Interviewer: The target is the carbon storage regulator from Pseudomonadaceae: MGYLTLSRRPGEKLRLTVAPGANLDDLVRHLTTDGVTIMCGEVSGGRVRLAIHAPAELKVLRAELMEDTSTEV

The starting design is an antibody Fv: VH: EVQLVESGGALVQPGRSLRLSCAASGFTLKYYEMHWVRQAPGKGLEWVSGIDSDDSTIGYADSVKGRFTISRDNAKNSLYLQVNSLRAEDTALYYCVKENDGEGTLNEITAETYYWGQGTLVTVSS VL: DIVMTQFPLSLPVTPGEPASISCRSSQSLEQFPNLNFLDWYLQKPGQSPQLLIYLASYRASGVPDRFSGSGSGTDFTLKISRVEAEDVGVYYCMQDIKGITFGQGTRLEIK

Here is the predicted structure of the unmutated complex.
């Protein structure tokens, strides 16, 4: 229902992945009806603010966190 | 599980210095914006200082600028607050606070999106 | 430096009755269209603060639906439709656009 908000610098990445245990039929339906919205906000200190509205079946993750979790496995 | 354990609070005379520490476990501190928030006895919450995930942006409340210094040691997974030239009005419980930056799903933002330690007490008294 | 002002500072309430807390910021908290960076926290006695409402109007997970947030720009309201005994504590509004600033707190007590 709301937005995830975060900021990124040039070259930094976000990943959208399927949330664990998500219903894939619901995901497809929500993407078809609402999609994913990413709003750009103010740029300050070399960073851009982002507001992301995505189906609850999608997980938003800063890409550097995926690299950290891979070393734990 | 995320844990934040503060230490270094003490009873001291005005003008003295302390170093507050926050030992983090359950997450890799370098990826997260971290803060110090204090609460004087019977009073409200006051943000003191913050440091972003790569140390490029550091902020201080006007009441502590020039006297307090935030830092972290990523190898020790620890956050610090050097508190110098202490005054009676600095008497407070000092909380270490971890901020989550926008990750997760929209329906799983919990009351624990910001993680708070239990605090370390600084008392400044003659 | 954004000043956050709460009203009232003390709020005695009879169980089962509604409660309303106001928060005013010295600058607009709207950072995107219809998204205001205003959070509400509850600090229960002896506990750390817990998030109730984020982005002015969205309930955090696990927060009962008797809590609701509204407002935009500089004026915001937290409402409790029916106060329960476990709602006792101090309520804070907070902004995080420029540093972090809390309101003074509103102490909710059962009368």
């Amino acid at each position: 229902m709301g937005y995830l908000t975060l900021s990124r610098r040039p070259g930094e990445k976000l990943r959208l992945t399927v949330a664990p245990g998500a219903n894939l039929d619901d995901l497809v339906r929500h993407l078809t009806t609402d999609g994913v919205t990413i709003m750009c906000g103010e740029v300050s200190g070399g960073r851009v603010r982002l507001a992301i509205h995505a189906p609850a079946e999608l997980k938003v993750l800063r890409a550097e966190l995926m690299e950290d979790t891979s070393t734990e496995v | 599980e995320v844990q934040l354990v503060e230490s270094g609070g003490a009873l001291v005379q005005p003008g003295r210095s302390l170093r507050l520490s926050c030992a983090a476990s359950g997450f890799t501190l370098k990826y997260y914006e971290m803060h110090w928030v204090r609460q004087a006895p019977g009073k409200g919450l006051e943000w003191v200082s913050g440091i972003d995930s790569d140390d490029s942006t550091i902020g201080y409340a006007d009441s502590v600028k020039g006297r307090f210094t935030i830092s972290r040691d990523n190898a020790k997974n620890s956050l610090y607050l050097q508190v110098n030239s202490l005054r009676a009005e600095d008497t407070a419980l000092y909380y270490c606070v971890k901020e989550n930056d926008g990750e997760g799903t929209l329906n799983e933002i919990t009351a624990e999106t910001y993680y708070w330690g239990q605090g370390t007490l600084v008392t400044v008294s003659s | 430096d954004i000043v956050m002002t709460q009203f009232p500072l003390s709020l005695p309430v009879t169980p089962g009755e509604p409660a309303s807390i106001s928060c005013r910021s010295s600058q607009s908290l709207e950072q995107f269209p219809n998204l205001n960076f205003l959070d509400w926290y509850l600090q229960k006695p002896g506990q750390s603060p817990q998030l109730l409402i984020y982005l002015a109007s969205y309930r955090a997970s696990g927060v009962p639906d008797r809590f609701s947030g509204s407002g935009s720009g500089t004026d915001f309201t937290l409402k409790i439709s029916r106060v329960e005994a476990e709602d006792v504590g101090v309520y804070y509004c907070m902004q995080d656009i420029k540093g972090i600033t809390f309101g003074q707190g509103t102490r909710l007590e059962i009368k």

How does it sit?

Designer: Every structure and outcome here is computed, not measured. Numbering is sequential along each chain; binder residues carry VH or VL, and the rest are the target's. CDR-H3 pairs its backbone with target strands at T5 and V60, while VH D54 and VH E103 form salt bridges with R9 and R62. VL F32 covers a strand patch around M39 and A51.

Interviewer: What happens with VL F32Y and VL F37W?

Designer: The phenylalanines rest on that patch and on T5, respectively. The pair of substitutions is expected to hurt, so the starting design stays. The variant cannot be placed reliably, leaving no contacts to explain why.

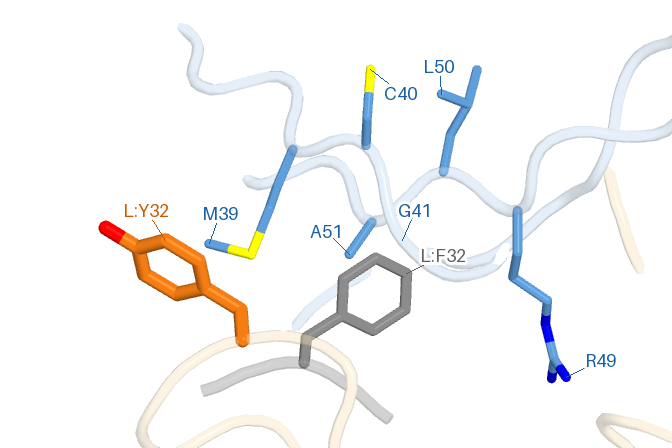
VL F32Y near M39 and A51, with the old side chain gray, the new one orange and target residues blue. The close-ups each come from a single predicted structure, whose polar contacts are dashed; the discussion ignores those that don't recur across predictions.

Interviewer: And VH D101P with VH T105D?

Designer: The aspartate lies against L6, the threonine against K59. This variant is superior by the score and becomes the best design so far. The proline meets R62, whose backbone gains a hydrogen bond from VH E103, while VH D105 only grazes K59. Proline may stiffen the loop usefully, though neither substitution is isolated.

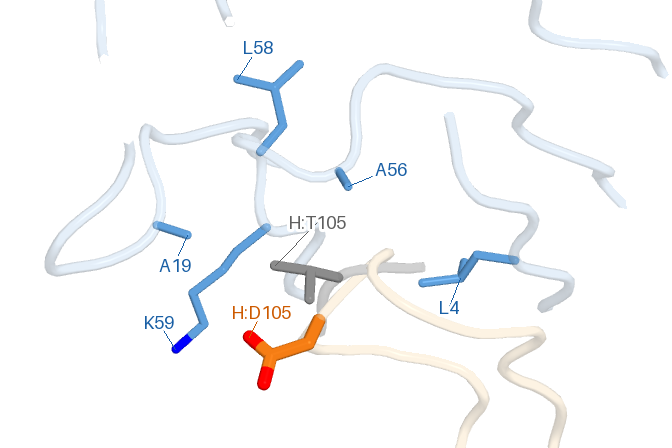
VH T105D beside L58 and K59.

Interviewer: VH D52 forms salt bridges with R9 and R47, and VL F32 covers its patch. What about VH D52N with VL F32G?

Designer: That is expected to reduce affinity. Asparagine touches R9 without either bridge, and glycine hardly reaches M39. Lost charge pairing and lost hydrophobic cover could both matter.

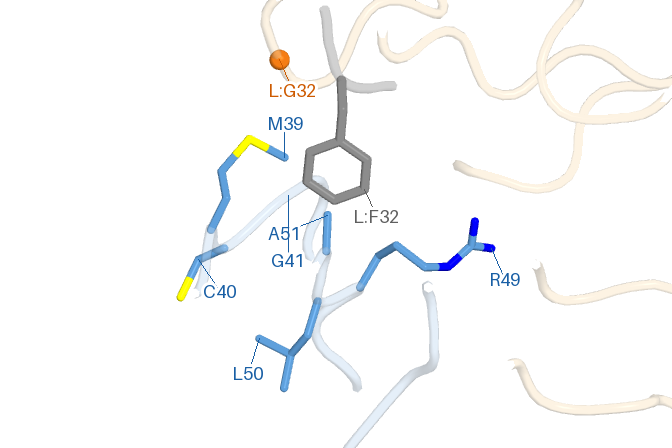
VL F32G over M39, R49 and A51.

Interviewer: Suppose the same aspartate changes through VH D52S, alongside VH G104L?

Designer: VH G104 shares a backbone hydrogen bond with V60. By the model, this variant is less likely to bind. Serine gives up the salt bridges, and leucine contacts G2, Y3 and V60 without that bond, in a shifted pose. A side chain here may crowd the strand pairing.

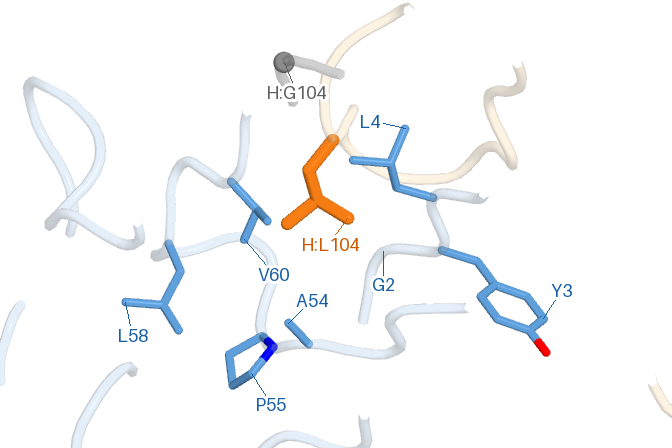
VH G104L among G2, Y3 and V60.

Interviewer: What do VH E33D and VH S53D do?

Designer: The glutamate has no lasting contact, and the serine hydrogen-bonds to R9. Together the substitutions are predicted to be advantageous, and both carry forward. VH D33 pairs with R47, and VH D53 with R9, R47 and R62. Attraction to these arginines probably outweighs repulsion from nearby E12 and E64.

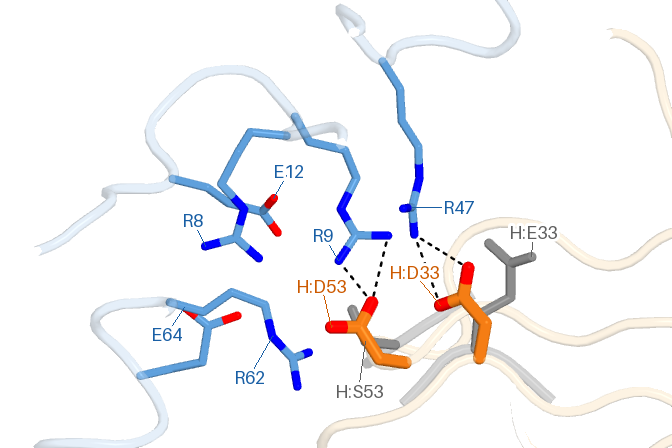
VH S53D and VH E33D with R9, R47 and R62.

Interviewer: VH E108 bonds to Y3, backbone to backbone. How does VH E108K fare with VL F32M on the M39 patch?

Designer: The pair is expected to enhance affinity and joins the best design so far. Lysine makes no steady contact, while methionine covers the patch, now including C40. Its flexible hydrophobic chain may fit these strands more closely, but VH L106 also trades G2 and Y3 for A56, so the credit cannot be assigned.

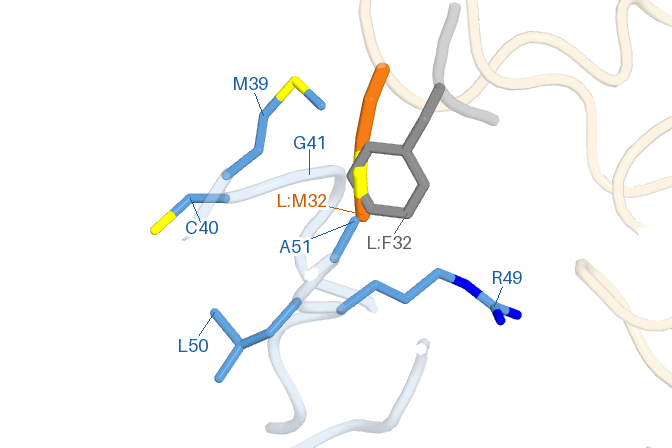
VL F32M against M39, C40 and A51.

Interviewer: What about VH L106I with VL I97P?

Designer: The leucine nestles among L4, A54, A56 and L58 through V60, bonding to the L58 backbone. The backbone of VL I97 bonds to R49. These substitutions are predicted to be highly damaging. Both bonds disappear, and the new isoleucine keeps only L4, A54 and A56. Branching near the backbone and proline's ring may each distort a loop.

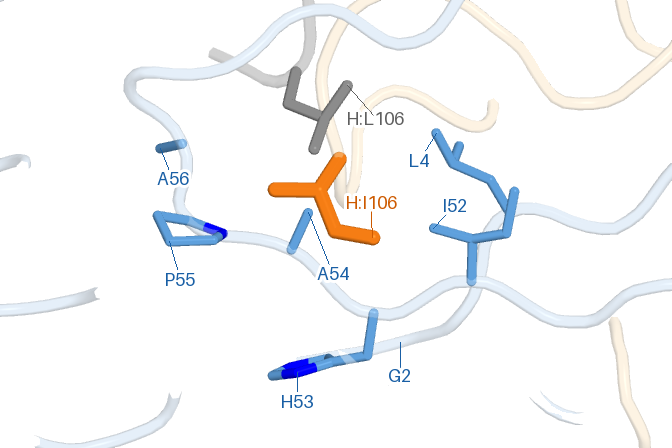
VH L106I near L4, A54 and A56.

Interviewer: And VH L106Y with VL I97E, replacing the same residues at L58 and R49?

Designer: That variant is inferior by the score. Tyrosine preserves the L58 bond and adds hydrogen bonds to the backbone of G2, I52 and A54. However, glutamate lands near E42, and VH N107 loses its bond to A56. Repulsion and weaker backbone pairing may outweigh the gains.

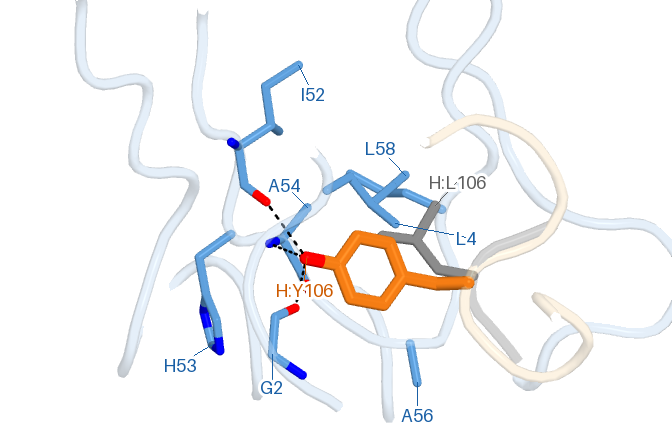
VH L106Y with G2, I52, A54 and L58.

Interviewer: VH D53 now pairs with R9, and VH D105 leans on K59. What follows from VH D53S and VH D105Y?

Designer: They are expected to hurt considerably. Serine scarcely reaches R9. Tyrosine spreads over A19, L58 and K59, while neighbouring VH L106 leaves A54 and A56. The missing salt bridge and displaced leucine are both plausible causes.

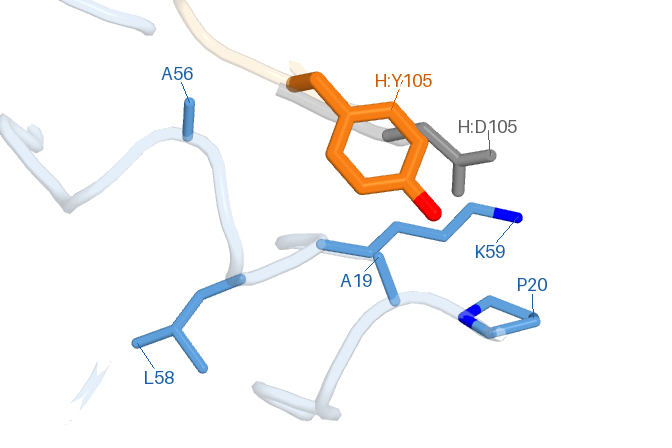
VH D105Y beside A19, L58 and K59.

Interviewer: How about VH Y32I with VH N107G?

Designer: The tyrosine brushes R62 and L65; the asparagine rests on A56 and bonds to its backbone. The model makes this variant much less likely to bind. Isoleucine grazes R62, and glycine keeps the bond but loses the packing. VH G102 also loses its bond to T5, perhaps reflecting a looser loop.

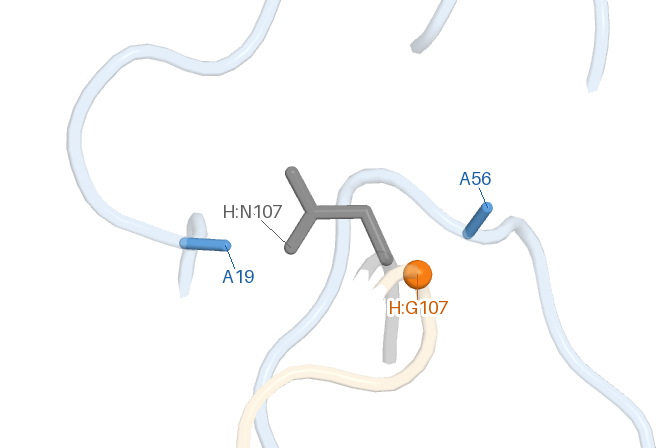
VH N107G near A19 and A56.

Interviewer: VH D33 pairs with R47, and VH D53 with R9. What of VH D33Y with VH D53M?

Designer: A large drop in affinity is expected. Tyrosine lies against R47, and methionine only skims the charged residues around it. Although VH E99 picks up R47, two neutral replacements probably serve this arginine cluster poorly.

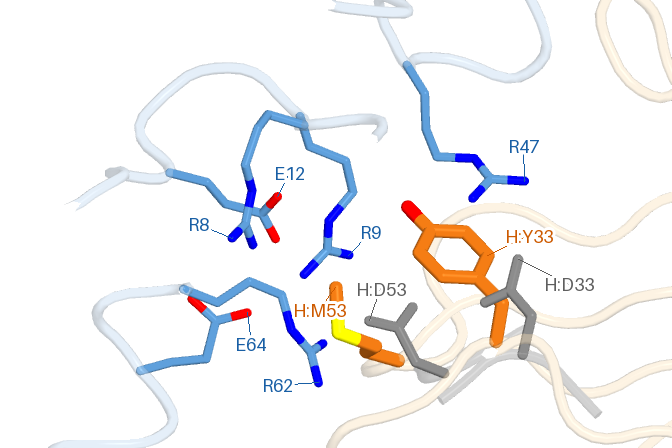
VH D53M and VH D33Y among R8, R9 and R47.

Interviewer: And VH D53E with VH Y31N?

Designer: The aspartate holds R9, while the tyrosine lies along E64, L65 and D68. By the score, the variant is far inferior. Glutamate bridges to R8, R9 and R47, but sits near E12 and E64, and VH D33 loses R47. Asparagine retains only L65 of those helix contacts. Charge alone seems insufficient; the acid's length or the missing ring may matter.

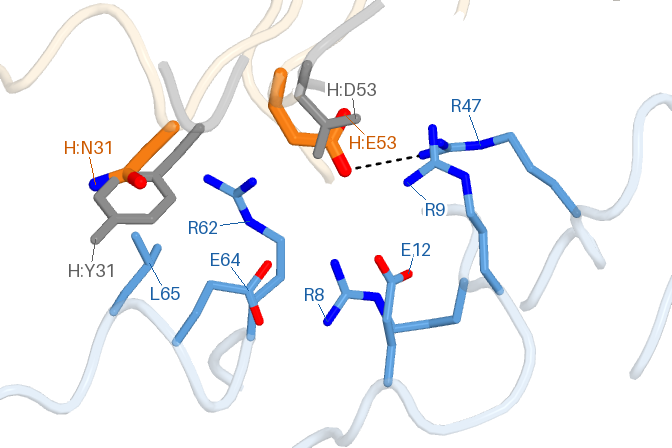
VH D53E and VH Y31N with R9, R47, E64 and L65.

Interviewer: VH D54 pairs with R9, and VH E103 pairs with R62 while touching L61. What happens with VH D54N and VH E103Y?

Designer: The combination is predicted to be very damaging. Asparagine still hydrogen-bonds to R9, but both salt bridges go, and tyrosine merely brushes Y3, L4 and T5. VH L106 also loses its L58 bond, suggesting that the glutamate helps position the loop.

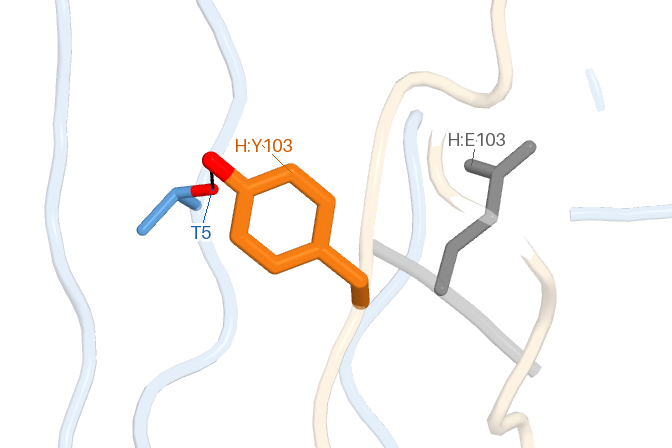
VH E103Y near T5, with the old binder laid onto the new pose.

Interviewer: What about VH D53F with VH P101H?

Designer: The aspartate bridges to R9, and the proline contacts L6 and R62. Replacing them this way is expected to hurt badly. Both new rings make only glancing contacts, VH D52 loses its bridge to R9, and VH E103 its bond to the R62 backbone. Bulk may disturb the neighbouring acids.

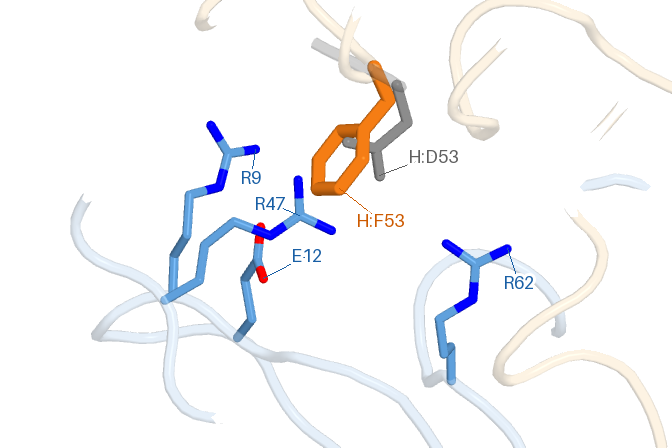
VH D53F among R9, E12, R47 and R62.

Interviewer: And VH L106V with VL L55R?

Designer: VH L106 fills the site around L4 and V60, and VL L55 rests on Y3 and T5. This variant is far less likely to bind, by the model. Valine makes faint contact and loses the L58 bond, while arginine hydrogen-bonds to T5 in place of the packing. Valine is probably too short, though arginine may contribute.

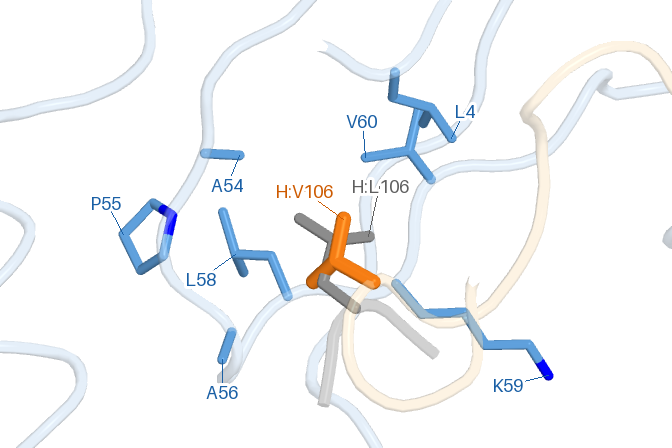
VH L106V near L4, L58 and V60.

Interviewer: Which design comes out best overall?

Designer: The one carrying VH E33D, VH S53D, VH D101P, VH T105D, VH E108K and VL F32M. It is far superior to the start by the score, with a confidently predicted interface: VH: EVQLVESGGALVQPGRSLRLSCAASGFTLKYYDMHWVRQAPGKGLEWVSGIDDDDSTIGYADSVKGRFTISRDNAKNSLYLQVNSLRAEDTALYYCVKENPGEGDLNKITAETYYWGQGTLVTVSS VL: DIVMTQFPLSLPVTPGEPASISCRSSQSLEQMPNLNFLDWYLQKPGQSPQLLIYLASYRASGVPDRFSGSGSGTDFTLKISRVEAEDVGVYYCMQDIKGITFGQGTRLEIK

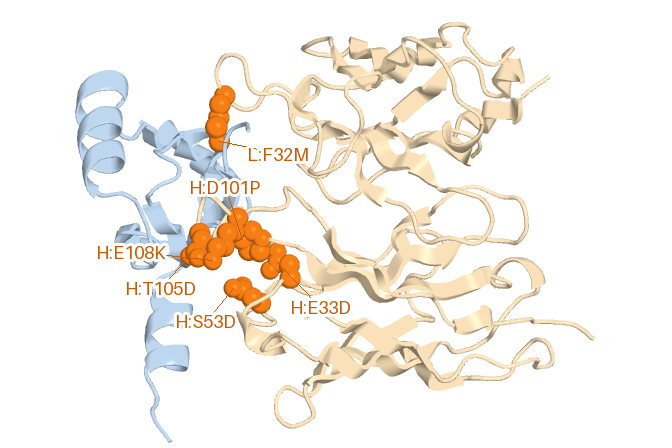
The final complex, with the target pale blue, the binder pale orange and side chains that differ from the start as orange spheres.

Interviewer: So what does this target want from a binder?

Designer: The predictions favor aspartates at VH 33, 52, 53 and 54, facing R9 and R47, with VH E103 at R62 and the ring of VH Y31 along the helix. They favor a CDR-H3 whose backbone pairs with T5, V60, L58 and A56, with VH P101, a small VH G104 and the hydrophobic VH L106. Methionine suits VL 32 over the M39 patch, and VL I97 holds R49.

They disfavor neutralizing those acids, adding bulk at VH 53, 101 or 104, branching close to the backbone at VH 106, stripping the side chain from VL 32, and placing an acid beside E42. Because the substitutions come in pairs, each preference at a single position remains an inference.